Side-chain substitutions in a minibinder against a Bacteroidota DUF493 domain-containing protein

The surface covered by the binder ran from the helices of the target, across its C-terminal tail, and onto its strands and an adjoining loop. The target was a DUF493 domain-containing protein from Bacteroidota, possibly one domain of the full protein, and the binder was a 78-residue minibinder. All structures and effects on binding described here were computed, and none was measured.

Target sequence: MEQEEEKDFYDRLRKELAESTSWPSDYLFKFIVATDDNKIQTIHKIFDNSGAVIESRQSRKGKYTSISVTIHLADPDAVIEYYKQVSRIEGVISL

Starting binder sequence: PLLELVEAAFREIEDYLKSQGEDTGPVRYRFDRIIGDKEKIINFFEGLLAFELPDNPELAKAVEEVLKKIRESPYSLQ

Structure prediction before any mutation:
Amino acid sequence: MEQEEEKDFYDRLRKELAESTSWPSDYLFKFIVATDDNKIQTIHKIFDNSGAVIESRQSRKGKYTSISVTIHLADPDAVIEYYKQVSRIEGVISL
Amino acid sequence: PLLELVEAAFREIEDYLKSQGEDTGPVRYRFDRIIGDKEKIINFFEGLLAFELPDNPELAKAVEEVLKKIRESPYSLQ
């Protein structure tokens, strides 16, 4: 049940990415998380050795962290695999 | 009811993000999964207020008003 809803979401995303962009392409991920060093470190590790450029910014009081990842990817499946890995982190907002 | 206001606020955010060139599929997927959890929906809107809404003060104000109502209620979705 949950796995089927997740599959449907990623299938739609794959089609949208294939239709809107020529691949390979640069892709921008934007993530927001309540500030947590472990969660932030996990995001960095997911993109280790990918050639990604990662920039982060905290909200005014530091309660939230925004992480922008610019990365050159071969196809929509590569994008989806990163979304799947990041989605395992509790509380991450993917934009 | 409050749920309708929460959904309407998110739709306004979604429309705004689309106007800025964003693909809103991922953020819609997240919203649909968390709308039933008070702490998660508060964090969701607060995060968007911090990073995505500063350039739209009218929408930011509307979202802050909905947040106030969420915080003041037991906020339970069935």
């Amino acid at each position: 049940m949950e796995q089927e809803e997740e599959k449907d979401f990623y299938d739609r995303l794959r089609k949208e990415l294939a239709e809107s962009t020529s691949w390979p392409s640069d892709y921008l991920f934007k993530f927001i998380v309540a500030t947590d060093d472990n969660k932030i470190q996990t995001i960095h590790k997911i993109f280790d050795n990918s050639g990604a450029v990662i920039e982060s910014r905290q909200s005014r009081k530091g309660k939230y962290t925004s992480i922008s990842v610019t990365i050159h990817l071969a196809d929509p499946d590569a994008v989806i695999e990163y979304y799947k890995q990041v989605s395992r982190i509790e509380g991450v907002i993917s934009l | 009811p409050l749920l309708e206001l929460v959904e309407a606020a998110f739709r306004e955010i979604e429309d705004y993000l689309k106007s800025q060139g964003e693909d809103t599929g991922p953020v819609r997927y997240r919203f649909d999964r968390i709308i039933g959890d008070k702490e998660k929906i508060i964090n969701f809107f607060e995060g968007l207020l911090a990073f995505e809404l500063p350039d739209n003060p009218e929408l930011a104000k509307a979202v802050e008003e909905v947040l106030k109502k969420i915080r003041e209620s037991p906020y339970s979705l069935q």

In the starting model, the binder's second helix lay against target F9, Y83 and the tail ending in L95, while its third helix reached target I32 and Y64. Each mutant was made from, and compared with, the best design up to that point, termed the parent. Substitutions always refer to the binder.

The Y29R mutant showed greatly reduced predicted binding. In the second helix, Y29 had rested against target E6 and F9, whereas the mutant could not be placed on the target with confidence. The aromatic contact may have mattered in this parent, but there was no reliable model in which to examine the arginine.

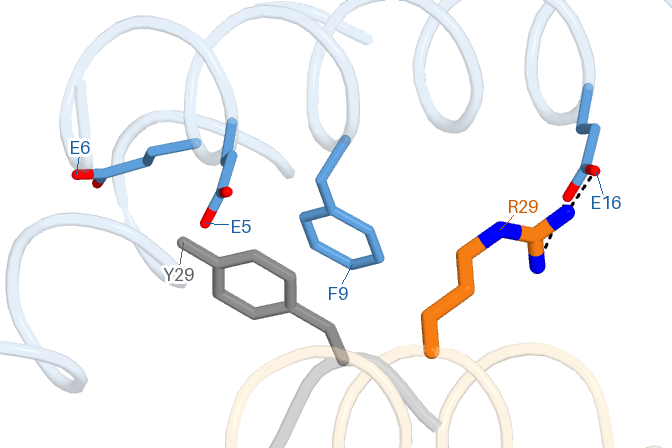
Y29R near target E6 and F9, with the old side chain in gray, the new one in orange and target residues in blue. In every panel, a dashed line is a polar contact in that particular model; the description keeps to bonds found in a majority of the models.

Relative to the parent, G25S gave a roughly equivalent binder in the prediction. G25, also in the second helix, had only grazed target F9, and the serine formed a hydrogen bond to target E16. Such a bond may do little more than replace bonds to water, and it was not retained.

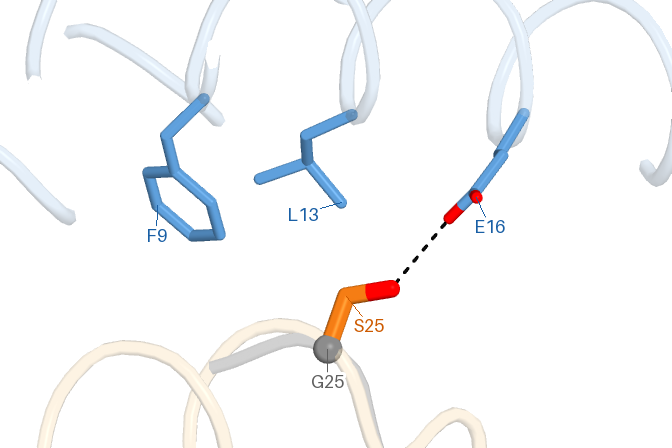
G25S with target F9, L13 and E16.

The computed effect of Y29G with N43Q was unfavorable. Glycine gave up the contacts with target E6 and F9, and in the third helix Q43 touched target Y64 without the hydrogen bond made by N43. Binder P26 also lost contact with target L95. Either substitution could have been responsible.

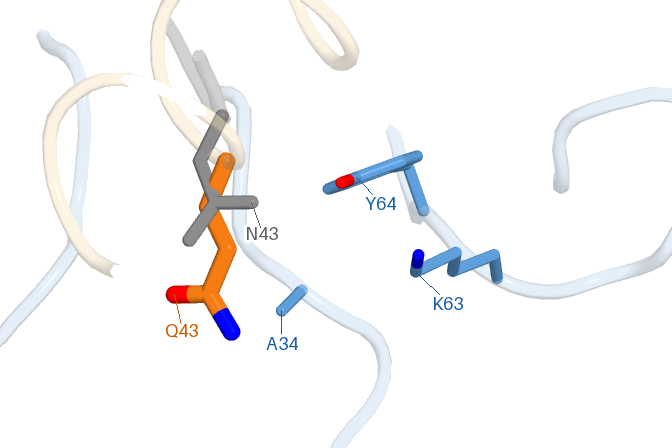
N43Q with target A34, K63 and Y64.

When F44L and F51K were combined, the parent was predicted to remain by far the better binder. In the third helix, F44 had contacted target I93, and F51 had occupied a site formed by target I32, R57, Q58, S59, Y64, T65 and S66. The mutant had no dependable binding mode. A lysine beside target R57 was a plausible cause, although F44L may have contributed.

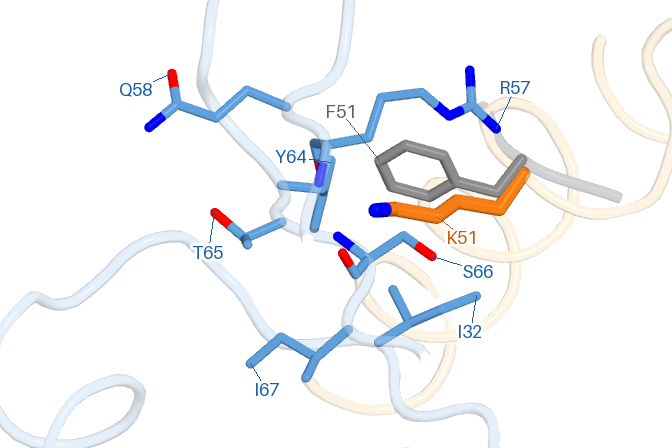
F51K, laid onto the earlier design's pose, with target I32, R57, Y64 and S66.

The F51V/E52D mutant showed a large fall in predicted binding, and its placement was uncertain. E52 had formed a salt bridge with target K30 and touched target L95. Valine is much smaller than phenylalanine, and aspartate keeps the charge of glutamate on a shorter arm, so both may have fallen short of their partners.

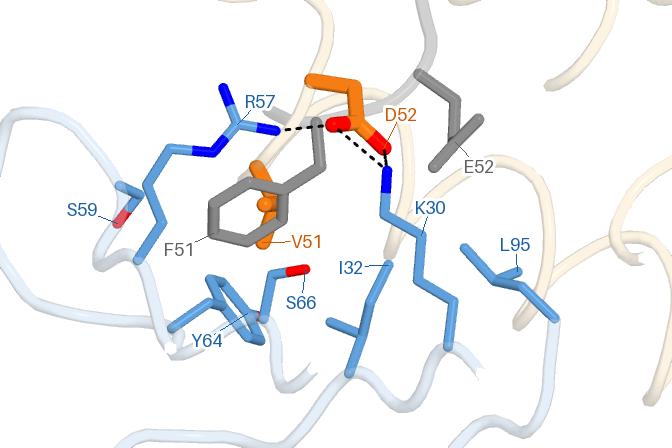
F51V and E52D with target K30, I32, Y64 and L95.

Y29V with E52R was predicted to make a much poorer binder, again without a credible complex. The pair removed the ring beside target F9 and put a positive charge at the position that had paired with target K30. Repulsion was a reasonable suspicion, but the two effects could not be separated.

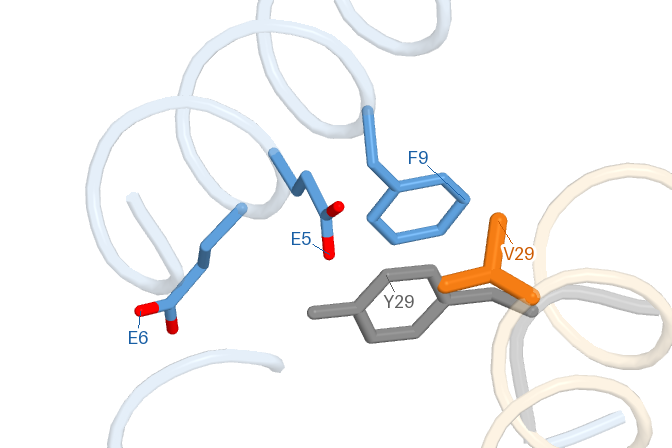
Y29V, laid onto the earlier design's pose, with target E5, E6 and F9.

The computed effect of R30H was essentially null. From the second helix, R30 had touched target G91, and the histidine lay against target I93 instead. One tail contact had apparently been traded for another of similar value, and the parent was kept.

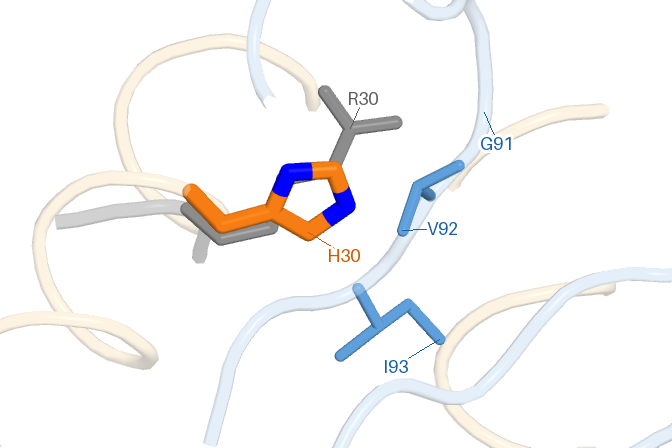
R30H with target G91, V92 and I93.

With F51L, the parent was expected to remain the better binder. Leucine still reached target I32, S59, Y64, T65 and S66, and its backbone hydrogen-bonded to target R57, but it no longer packed against R57 or Q58. The hydrogen bond from binder N43 to target Y64 and the contact of binder R30 with target G91 also disappeared. Hydrophobicity alone seemed insufficient for a site that a broad, flat ring filled more completely.

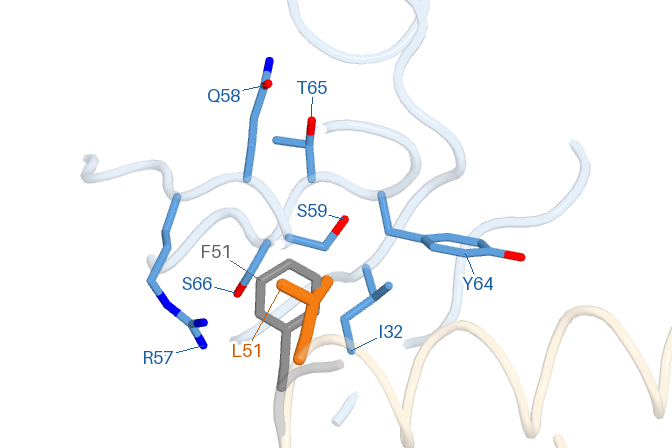
F51L with target I32, R57, Q58, S59 and Y64.

The F51D mutant showed sharply reduced predicted binding, and no trustworthy complex emerged. Despite the nearby target R57, a carboxylate did not stand in for the ring. Together with F51L, this suggested that the site needed nonpolar bulk and tolerated a small charged group poorly.

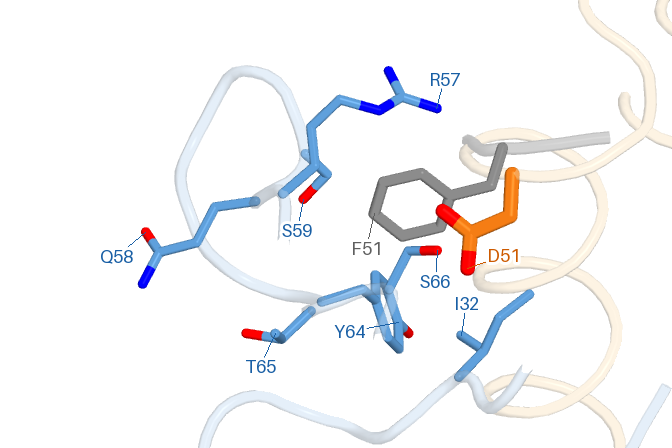
F51D, laid onto the earlier design's pose, with target I32, R57 and Y64.

Relative to the parent, N43M with E46V gave a poorer binder in the model. Methionine spread over target I32, V33, Y64 and I93, and valine still touched target Y64, but both hydrogen bonds to that tyrosine were lost, as was the salt bridge from E46 to target K63. The binder shifted, with P26 leaving target F9 and S94 while binder R30 and R33 found new partners. The added nonpolar contact apparently did not compensate.

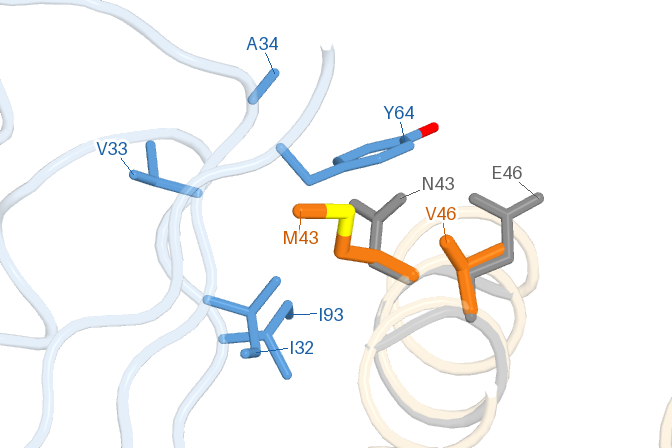
N43M and E46V, with the old binder laid onto the new pose, beside target I32, V33, Y64 and I93.

The predicted effect of F44W with E52T was strongly unfavorable. Tryptophan kept the contact with target I93, but threonine lost the salt bridge to target K30 and only brushed target L95. Binder P26 separated from target S94 and L95, and the backbone hydrogen bond between binder V27 and target S94 was lost. Either the larger ring or the missing charge might have loosened the hold on the tail.

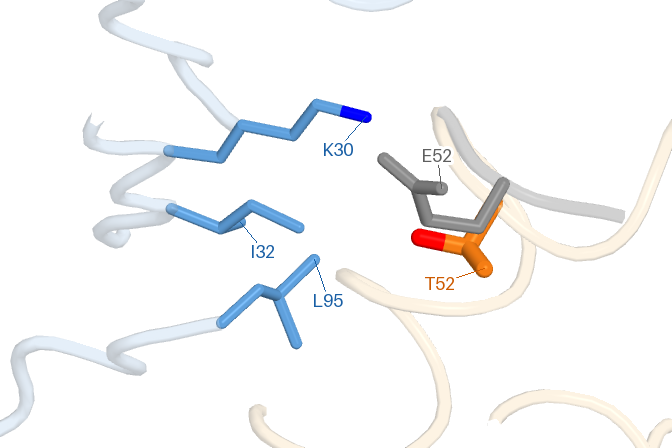
E52T with target K30, I32 and L95.

When N43E and E46K were introduced, the parent was again predicted to bind better. E43 kept a hydrogen bond to target Y64, whereas K46 lost its own and placed a positive charge near target K63, where there had been a salt bridge. The charge reversal was the likelier cause, though it was not tested alone.

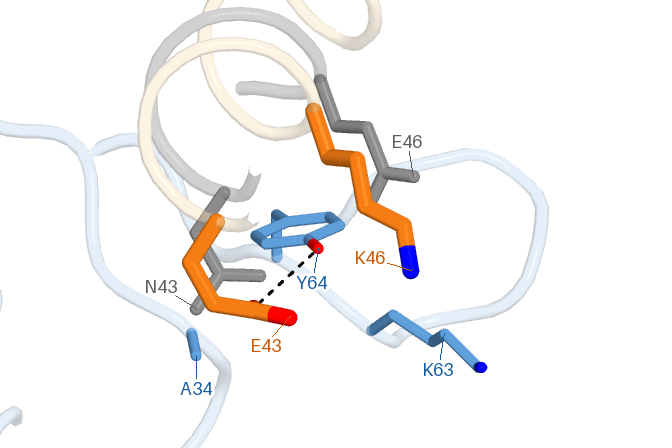
E46K and N43E with target A34, K63 and Y64.

The R30D mutant showed improved predicted binding. In place of the arginine's contact with target G91, the aspartate hydrogen-bonded to the backbone of target S94. Binder K40 gained contact with target E90 and binder L48 with target L95, although binder P26 lost L95. A short acceptor seemed well matched to the tail's backbone, offering a bond that neither arginine nor histidine had made. This mutant became the parent.

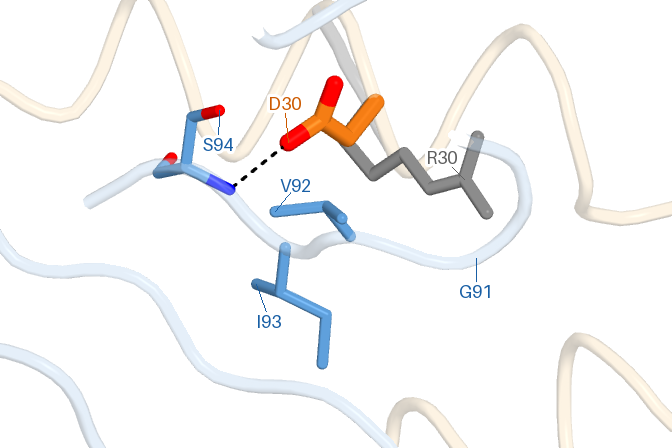
R30D with target G91, V92, I93 and S94.

Relative to this parent, R33K gave an equivalent binder in the prediction. R33, in the second helix, had touched target M1, while the lysine had no persistent partner, and binder K40 lost its packing against target E90. These contacts appeared to count for little, and R33 was kept.

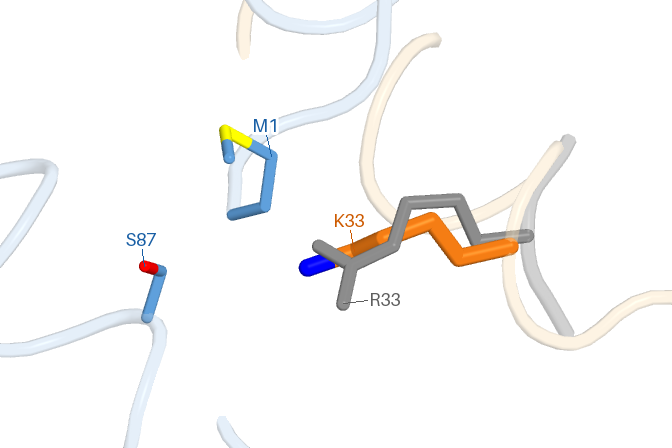
R33K with target M1 and S87.

The computed effect of G47M with F51N was strongly unfavorable. G47, in the third helix, had scarcely reached the target, and methionine there contacted target I32, V33, Y64 and I93. Asparagine, however, kept only target I32 from the site F51 had filled, and a salt bridge between binder K40 and target E90 was lost. The result agreed with the other replacements of F51, leaving the value of G47M itself unknown.

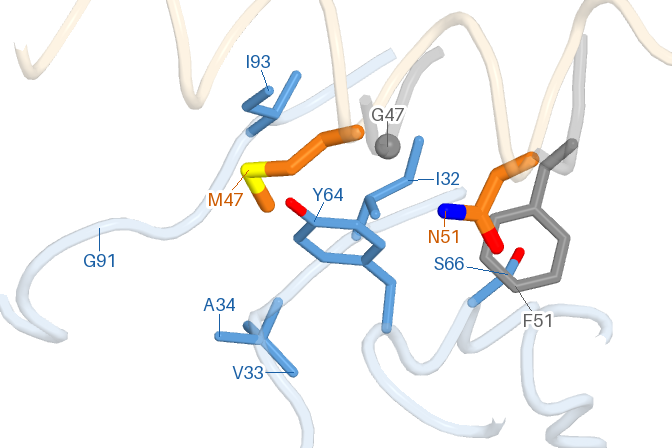
F51N and G47M with target I32, V33, Y64 and I93.

With D23L and S73N, the parent was predicted to be outperformed. D23, in the loop before the second helix, had sat near the like-charged target E16, and leucine removed that pairing and packed against target L95. Binder T24 gained hydrogen bonds to target Y27, Y83 and the L95 backbone, while binder L48 lost L95. Loop position 73 made no lasting target contact before or after, so D23L was the more plausible source of the gain, although it was not isolated. Both substitutions were carried forward.

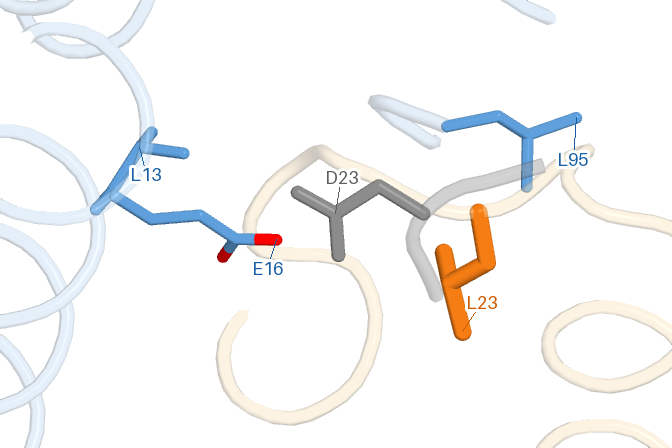
D23L with target L13, E16 and L95.

The P26M mutant showed largely unchanged predicted binding. In the second helix, methionine kept the proline's contacts with target F9, Y83 and S94 and exchanged target Y10 for L13. Binder L48 regained target L95, but binder L23 lost it, and binder T24 lost its bonds to target Y27 and Y83. Gains and losses apparently balanced, and the parent stood.

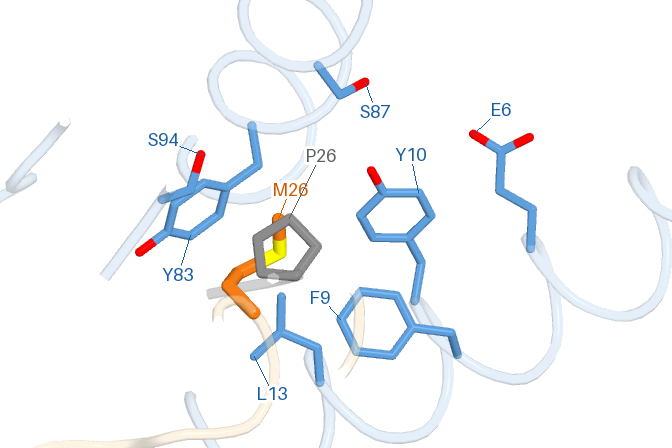
P26M with target F9, Y10, L13 and Y83.

Relative to the same parent, P26M with Y29R gave a better binder in the prediction. Y29 had lain against target E5, E6 and F9, whereas arginine kept F9 and hydrogen-bonded to target Y10 and S87. M26 again reached target L13, binder L23 moved from target L95 to E16 and L17, and binder T24 again lost its bonds to target Y27 and Y83. Since P26M alone had been neutral, the gain pointed to the arginine, whose long chain can pack while its tip donates hydrogen bonds. Y29R had fared very badly in the starting design, so its value depended on context. M26 may have opened the way to target Y10, but the earlier substitutions could also have mattered. This mutant became the parent.

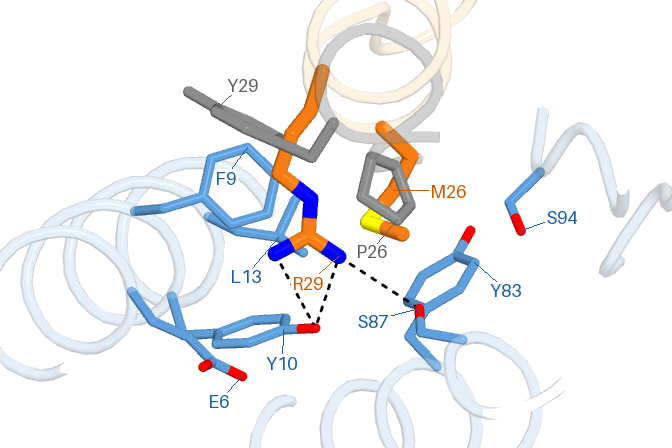
P26M and Y29R with target F9, Y10, L13 and S87.

The computed effect of V27E with A50L was strongly unfavorable, and the binder could not be positioned reliably. V27 had touched target L95 and shared a backbone hydrogen bond with target S94, while A50, in the third helix, had only just reached target S59. A charge beside the terminal leucine or crowding near S59 could each have been responsible.

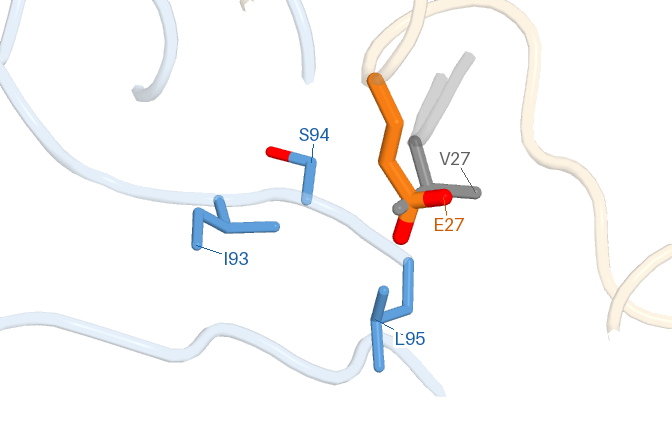
V27E with target I93, S94 and L95.

The best design overall therefore carried D23L, P26M, Y29R, R30D and S73N. It was predicted to bind far better than the starting design, with a confidently modelled interface.

Final binder sequence: PLLELVEAAFREIEDYLKSQGELTGMVRRDFDRIIGDKEKIINFFEGLLAFELPDNPELAKAVEEVLKKIRENPYSLQ

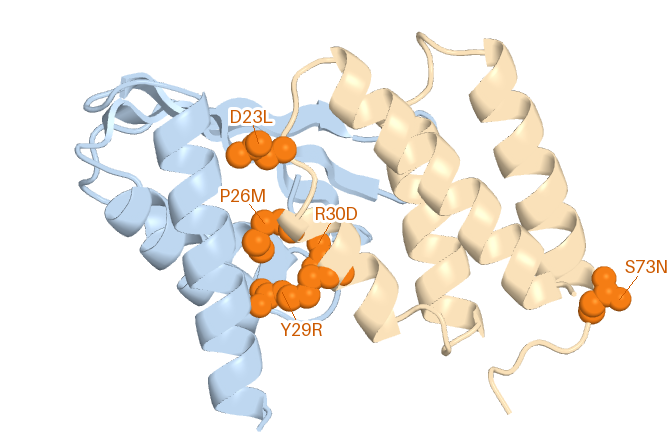
The final complex, with the target in pale blue, the binder in pale orange and the side chains that differ from the start as orange spheres.

Taken together, the predictions favored phenylalanine at binder position 51, filling the site between target I32, R57 and Y64; every mutant with a smaller, polar or charged residue there fared worse. They also favored keeping glutamates at 46 and 52 opposite target K63 and K30, and a hydrogen-bonding residue at 43 beside target Y64, although this evidence came from paired substitutions. Along the target's tail, the preferred arrangement was a short acceptor at binder position 30 and the backbone of binder V27 bonded to target S94, with nonpolar binder V27, F44 and L48 covering target I93 and L95.

Against the target's helices, the predictions favored leucine at binder position 23 and, in the later background only, arginine at 29 alongside methionine at 26, covering target F9 and reaching target Y10 and S87. They argued against placing like charges beside target E16, K30 or K63, and against giving up the ring at 51 or the existing salt bridges in exchange for nonpolar contact elsewhere.